Biochemist: The target is a DUF2240 family protein, with this sequence: MVGLRLSRRARKFLKKIQRAPGKYELQETASSIQTELDKRNISYDEALTLGNIIQHRADQFVDDDTIVYAISDRDAYRRTLELYLRDALLTRTEQLLLWEERRRLGISEQDHNRLLEQLLAQWKRQGKKVNIDSFEAPSGGEVSA

The starting minibinder is: SLDEGFDIAKQIQRTFLRTIFANPNGAEARRKVQQWSIAAASPTKGQLRSVGEKAQDLFEYLEKNLNVSEEFRRRLRELIARLFRVAAQ

Predicted starting complex, target first:
Amino acid sequence: MVGLRLSRRARKFLKKIQRAPGKYELQETASSIQTELDKRNISYDEALTLGNIIQHRADQFVDDDTIVYAISDRDAYRRTLELYLRDALLTRTEQLLLWEERRRLGISEQDHNRLLEQLLAQWKRQGKKVNIDSFEAPSGGEVSA
Amino acid sequence: SLDEGFDIAKQIQRTFLRTIFANPNGAEARRKVQQWSIAAASPTKGQLRSVGEKAQDLFEYLEKNLNVSEEFRRRLRELIARLFRVAAQ
Repeated sequence: MVGLRLSRRARKFLKKIQRAPGKYELQETASSIQTELDKRNISYDEALTLGNIIQHRADQFVDDDTIVYAISDRDAYRRTLELYLRDALLTRTEQLLLWEERRRLGISEQDHNRLLEQLLAQWKRQGKKVNIDSFEAPSGGEVSA
Repeated sequence: SLDEGFDIAKQIQRTFLRTIFANPNGAEARRKVQQWSIAAASPTKGQLRSVGEKAQDLFEYLEKNLNVSEEFRRRLRELIARLFRVAAQ
């Protein structure tokens, strides 16, 4: 189900998503949605709704394995990392997913480590400990199941 | 509360991850969980219902495309229902 009602601006994007002949056009639309979200011309909820629809449409192009990035910014990565740290544990599985996300967003390991250190310092100031499992990034794009 | 909703979202995320990593060929499912996780990461109170609705959509995707256990079905239904209840407060 698509979710809540969309504003007129978000509905224009929905029409573009429905018309898109391929993943290139879906990615262009996703980039435009990201721009409007950054300008606060659409809500975060609307952007996520449209992103899910983009993803659904992208999956319909079965012979094209190009990845479409519906919402892609470094602030979104920070918020994702905060969710992963919510229960004071960062598992190996979660670290694999974060590594895959960094590859998609072009976030360096150095920037990730800086961000992680900032978040862990916040926890330390609150007297809380976060457990981080050991993790070694895959070579050659290996993916575990 | 919003903190309660965020805690429930984390539990939903972890449940999704367990399901996905129990299945081979889960690369597309992993991508969908990442997109959902971005949506779930910093919701306002008004956005909790939308996060729950998207979790339901992803749950339906996983049921259709992966082997999911009855335990995961029951757990996800419970967590999503809790999220909707918190969203209604």

Structural biologist: All the structures and outcomes here are computed predictions, with no experimental check.

Biochemist: What happens on swapping phenylalanine 21 to glutamate, in the binder's first helix?

Structural biologist: The modelled interface improves greatly, and this becomes the best design so far. Phe21 lies against the target's Thr93, Leu96 and Leu97. Glu21 gives up the leucines but hydrogen bonds to Thr93, which may position the helix more precisely. Elsewhere, binder Lys10 gains a salt bridge to target Asp87 and binder Ser37 meets target Tyr84, while binder Leu17 leaves target Leu97.

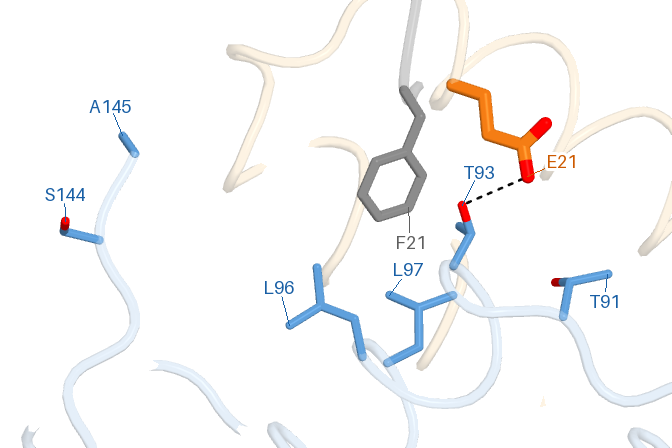
Phenylalanine 21 to glutamate, with the old side chain gray, the new one orange, and target residues including Thr93, Leu96 and Leu97 blue. Dashes in these pictures mark polar contacts in a single prediction; the text follows the consensus of the predictions, so the two can differ.

Biochemist: Keeping Glu21, what about glutamine 34 to arginine, in the second helix?

Structural biologist: It comes out far behind in the prediction. Gln34 hydrogen bonds to target Tyr84 and rests against Glu101. Arginine might seem a natural partner for that glutamate, but the binder has no reliable placement with it. Its longer side chain may not fit.

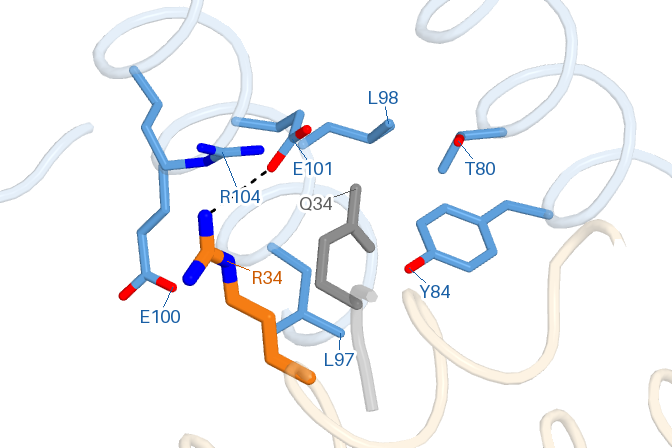
Glutamine 34 to arginine, near target Tyr84, Leu97 and Glu101.

Biochemist: And isoleucine 20 to glutamine, in the first helix?

Structural biologist: Predicted binding is much weaker. Ile20 only grazes target Thr93, and the candidate's pose is uncertain, so the contacts don't explain the loss.

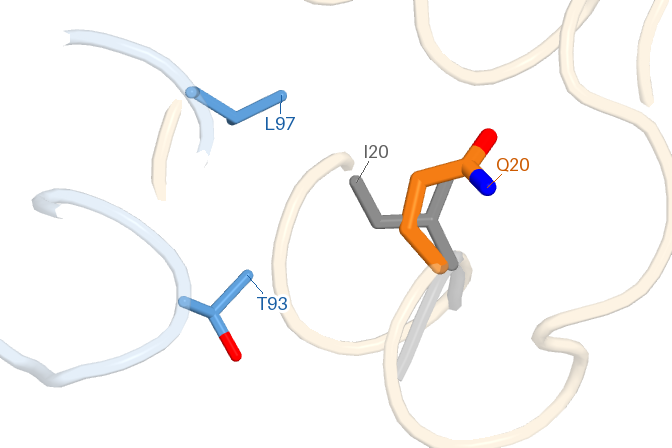
Isoleucine 20 to glutamine, overlaid on the earlier pose beside target Thr93 and Leu97.

Biochemist: How does phenylalanine 6 to asparagine fare, near that helix's start?

Structural biologist: The predicted effect is strongly negative. The Phe6 ring lies against target Leu83 and Arg86, and with asparagine no convincing complex emerges. A small polar amide probably cannot cover that surface.

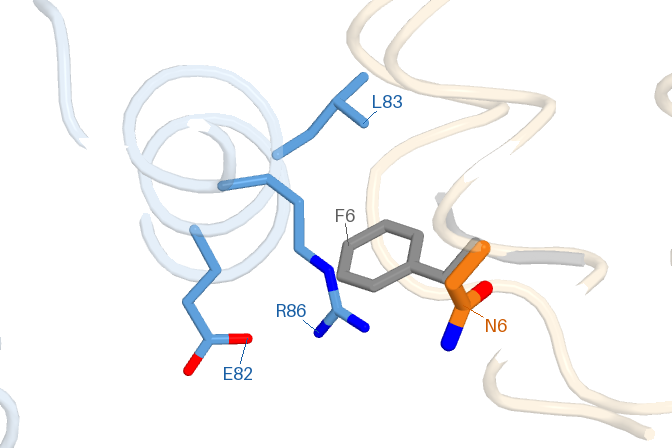
Phenylalanine 6 to asparagine, overlaid on the earlier pose near target Leu83 and Arg86.

Biochemist: What about its neighbor, aspartate 7 to tyrosine?

Structural biologist: That is predicted to diminish binding sharply. Asp7 forms a salt bridge with target Arg86, which neutral tyrosine cannot do. The binder's position becomes uncertain, suggesting that the charge pair helps hold it.

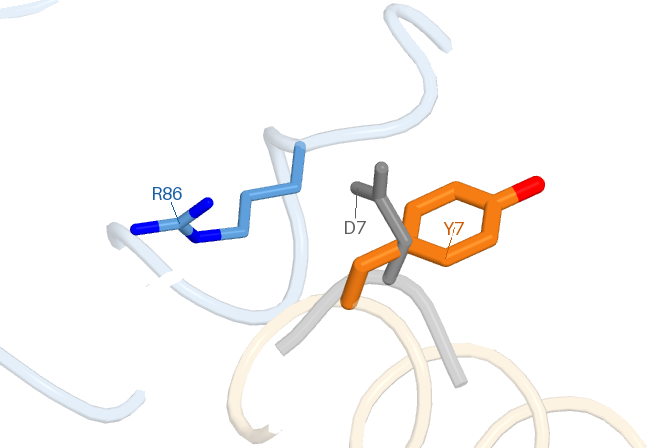
Aspartate 7 to tyrosine, beside target Arg86.

Biochemist: Suppose a candidate combines arginine 14 to leucine with arginine 31 to asparagine?

Structural biologist: The modelled interface deteriorates badly. Arg14, in the first helix, forms salt bridges with target Asp87 and Glu94, whereas Arg31, in the second, just brushes target Arg104. No dependable pose remains. I suspect the lost bridges, but this candidate cannot separate the swaps.

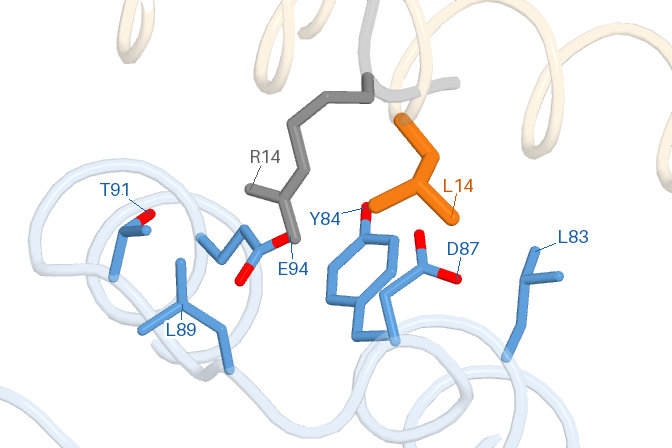
Arginine 14 to leucine, near target Asp87 and Glu94.

Biochemist: Back at position 6, what does phenylalanine 6 to glutamine do?

Structural biologist: It falls far behind the best design so far in the prediction. Gln6 hydrogen bonds to target Arg86 but loses the ring's packing against that residue and Leu83. Taken with asparagine, this suggests that nonpolar bulk is worth more here than a hydrogen bond.

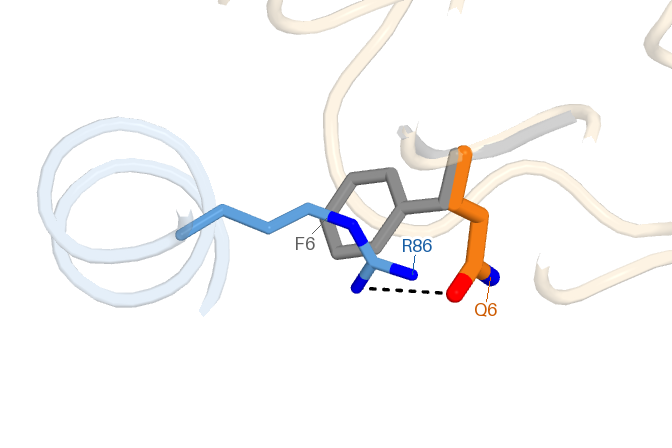
Phenylalanine 6 to glutamine beside target Arg86, with the old binder overlaid on the new pose.

Biochemist: And arginine 30 to lysine, in the second helix?

Structural biologist: Binding is predicted to be far weaker. Arg30 runs along target Leu96 and Leu97 and forms a salt bridge with Glu100. Lysine keeps the charge, yet the binder finds no clear placement, so positive charge alone seems insufficient.

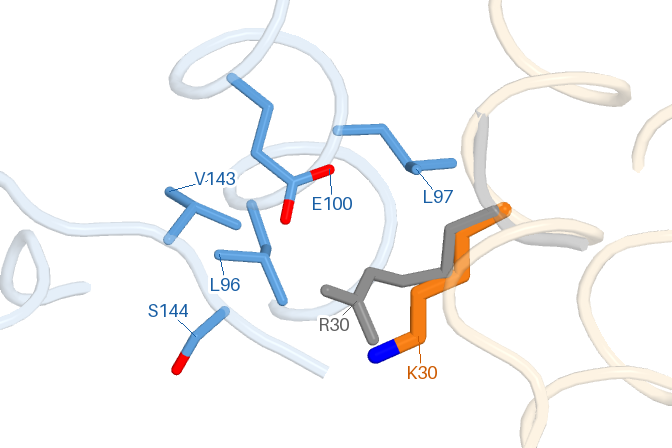
Arginine 30 to lysine, overlaid on the earlier pose near target Leu96, Leu97 and Glu100.

Biochemist: What comes of glutamine 13 to tryptophan together with arginine 14 to phenylalanine?

Structural biologist: The predicted effect is large and negative. In the first helix, Gln13 sits against target Leu83 and Tyr84, while Arg14 pairs with target Asp87 and Glu94. With the aromatic replacements, the pose is unreliable. Crowding, lost charge or both could be responsible.

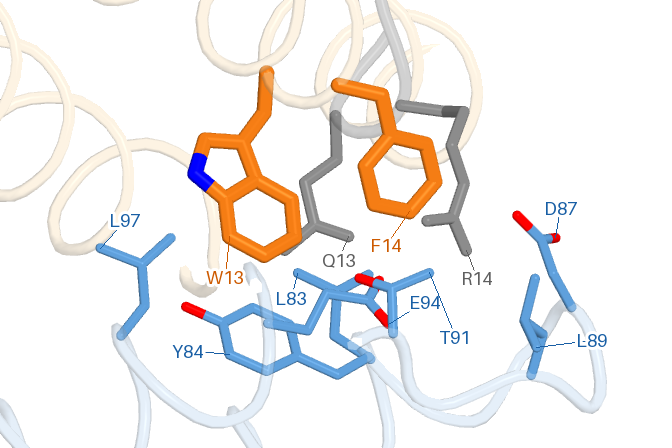
Glutamine 13 to tryptophan and arginine 14 to phenylalanine, near target Leu83, Tyr84, Asp87 and Glu94.

Biochemist: And arginine 14 to leucine alone?

Structural biologist: Predicted binding drops steeply. Leucine cannot form salt bridges with target Asp87 and Glu94, and the binder again lacks a settled pose. This swap is thus damaging even without the change at position 31, probably because that acidic patch needs a positive partner.

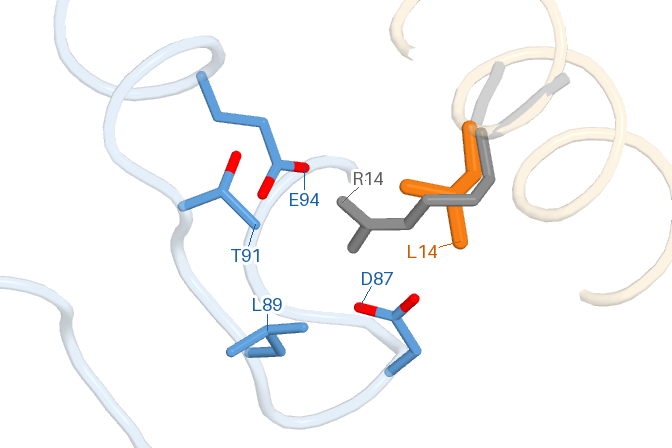
Arginine 14 to leucine, overlaid on the earlier pose near target Asp87, Leu89 and Glu94.

Biochemist: How about glutamate 21 to serine?

Structural biologist: That candidate comes out far behind in the prediction. Glu21 touches and hydrogen bonds to target Thr93, while serine yields no trustworthy pose. Simply removing the original phenylalanine is apparently not enough, and glutamate's reach or charge may matter.

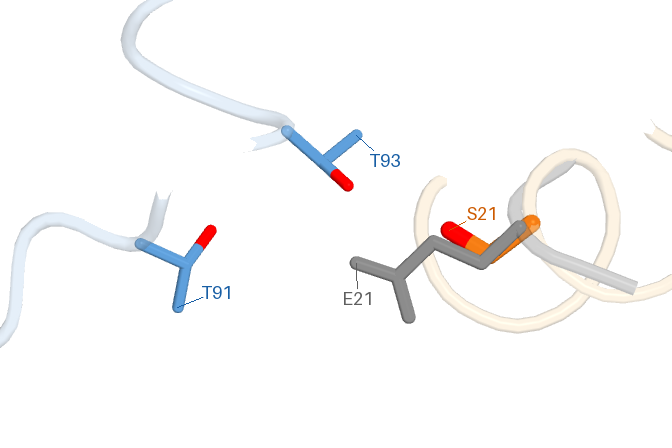
Glutamate 21 to serine, overlaid on the earlier pose beside target Thr91 and Thr93.

Biochemist: What about arginine 30 to leucine plus glutamine 34 to histidine?

Structural biologist: The pair comes out ahead in the prediction, and both swaps join Glu21 in the best design so far. Leu30 rests on target Thr93, giving up arginine's contacts with Leu96, Leu97 and Glu100. His34 keeps glutamine's contacts with target Tyr84 and Glu101, adds a hydrogen bond to Glu101 and lies against Leu97. Binder Gln13 loses touch with target Leu83. Histidine's compact ring, able both to donate and to accept hydrogen bonds, may suit this partly polar site, but neither swap can be credited alone.

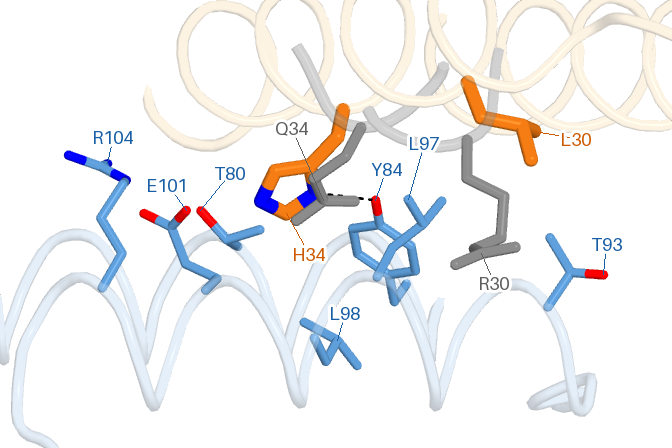
Arginine 30 to leucine and glutamine 34 to histidine, near target Tyr84, Thr93, Leu97 and Glu101.

Biochemist: On that design, what does lysine 10 to arginine do in the first helix?

Structural biologist: It is predicted to diminish binding greatly. Lys10 nestles among target Leu83, Tyr84, Arg86 and Asp87, hydrogen bonds to the Tyr84 backbone and forms salt bridges with Asp87 and Glu94. Arginine keeps all this and gains a hydrogen bond to the backbone of target Leu89, while binder Arg14 loses its own bond there. The arginines may compete, but the contacts don't readily explain so large a loss.

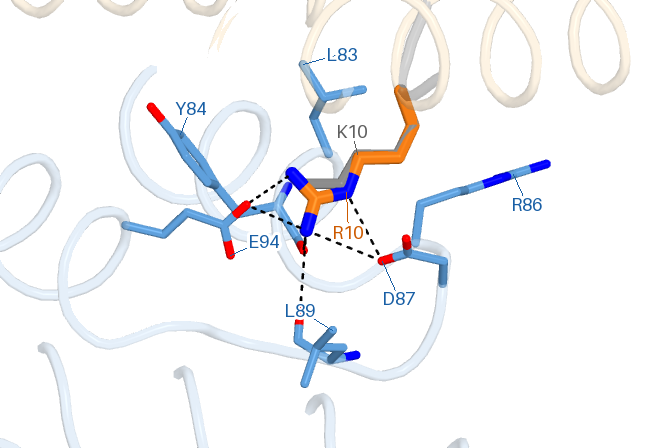
Lysine 10 to arginine near target Tyr84, Asp87, Leu89 and Glu94, with the old binder overlaid on the new pose.

Biochemist: And arginine 14 to tryptophan with alanine 41 to leucine?

Structural biologist: The modelled interface deteriorates severely. Arg14 engages target Asp87, Glu94 and Leu89, and Ala41, in the second helix, fits against target Arg79 and Leu83. The candidate cannot be placed reliably. Lost charge would fit the other results at position 14, leaving the effect of Leu41 unknown.

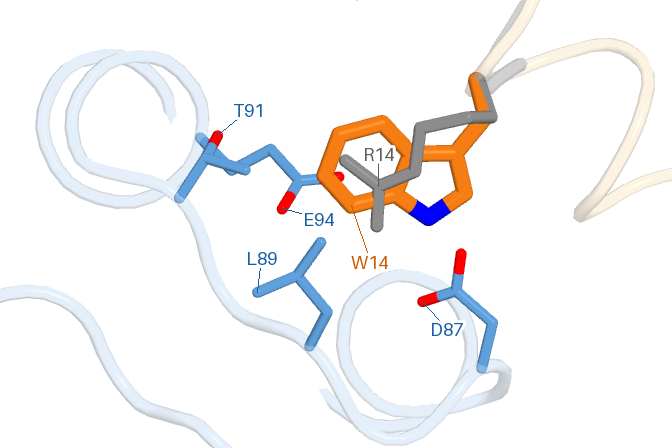
Arginine 14 to tryptophan, overlaid on the earlier pose near target Asp87, Leu89 and Glu94.

Biochemist: What about serine 42 to asparagine, in the loop after the second helix?

Structural biologist: Predicted binding is stronger, so Asn42 is carried forward. Ser42 touches and hydrogen bonds to target Arg79. Asparagine keeps that, settles against target Ala76, and adds hydrogen bonds to the Ala76 backbone and Thr80. Its longer amide seems to reach partners that serine's hydroxyl cannot.

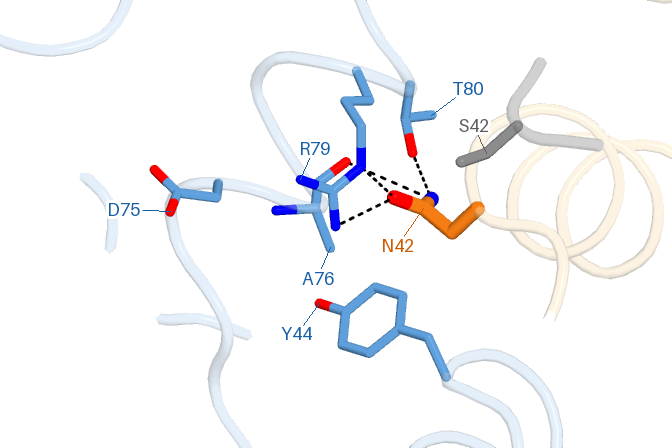
Serine 42 to asparagine, near target Ala76, Arg79 and Thr80.

Biochemist: How does lysine 10 to asparagine compare?

Structural biologist: It trails the best design so far by a wide margin in the prediction. Asn10 still touches target Arg86 and Asp87, and hydrogen bonds to the backbone of Leu83 instead of Tyr84, but the salt bridges to Asp87 and Glu94 vanish. Binder Phe6 and Gln13 gain some packing, while binder Asp3 and Asn42 lose hydrogen bonds to target Arg86 and Arg79, respectively. Since arginine also fares poorly, the site seems to need lysine's shape as well as its charge.

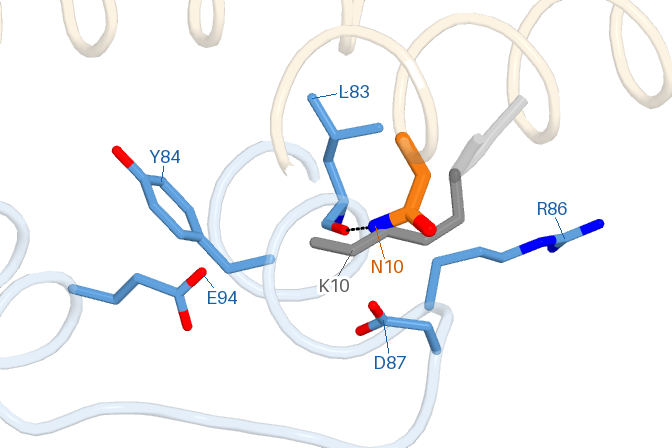
Lysine 10 to asparagine, near target Leu83, Arg86, Asp87 and Glu94.

Biochemist: And alanine 39 to threonine, in the second helix?

Structural biologist: Predicted binding is essentially unchanged, and Ala39 stays. Alanine scarcely reaches target Asp45, and threonine makes no lasting contact, so the position seems peripheral.

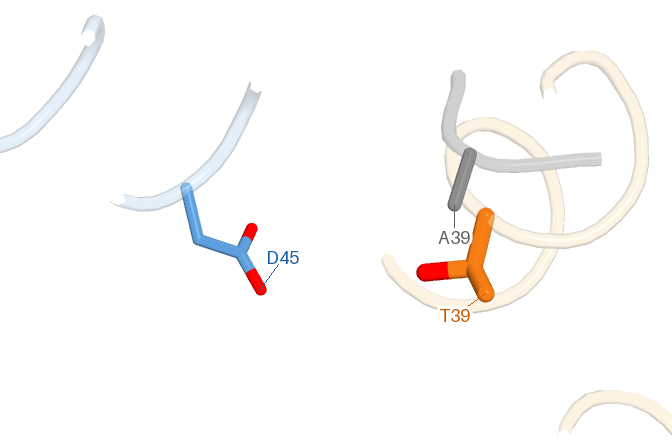
Alanine 39 to threonine, beside target Asp45.

Biochemist: Which design is best overall?

Structural biologist: The one carrying Glu21, Leu30, His34 and Asn42, which comes out far ahead of the start in the prediction and has a confidently modelled interface: SLDEGFDIAKQIQRTFLRTIEANPNGAEALRKVHQWSIAAANPTKGQLRSVGEKAQDLFEYLEKNLNVSEEFRRRLRELIARLFRVAAQ

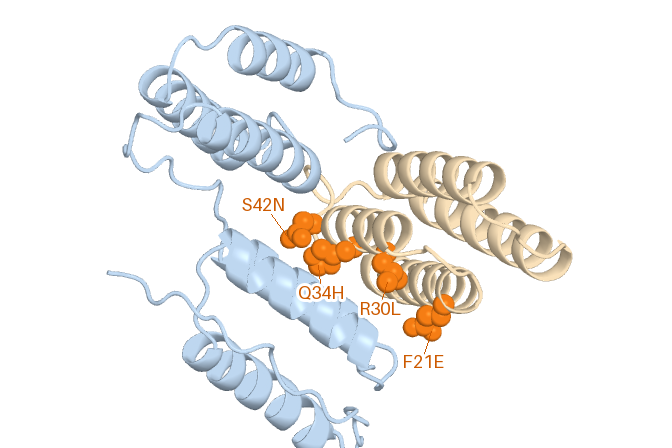
The whole final complex, with the target pale blue, the binder pale orange and the side chains that differ from the start as orange spheres.

Biochemist: So what does this target want from a binder?

Structural biologist: On the binder's first helix, the predictions favor Lys10 and Arg14 facing the target's acidic Asp87 and Glu94. They also favor acidic Asp7 and aromatic Phe6 at target Arg86, and Glu21 reaching target Thr93. Further along, they prefer nonpolar Leu30 combined with His34, whose ring hydrogen bonds to target Tyr84 and Glu101, and an amide at loop position 42 for target Ala76, Arg79 and Thr80.

They argue against removing the charges at binder positions 7, 10 and 14, against amides at 6 or glutamine at 20, against phenylalanine or serine at 21, and against arginine at 34. Even exchanging lysine and arginine at 10 or 30 is predicted to be costly, so shape appears to matter alongside charge.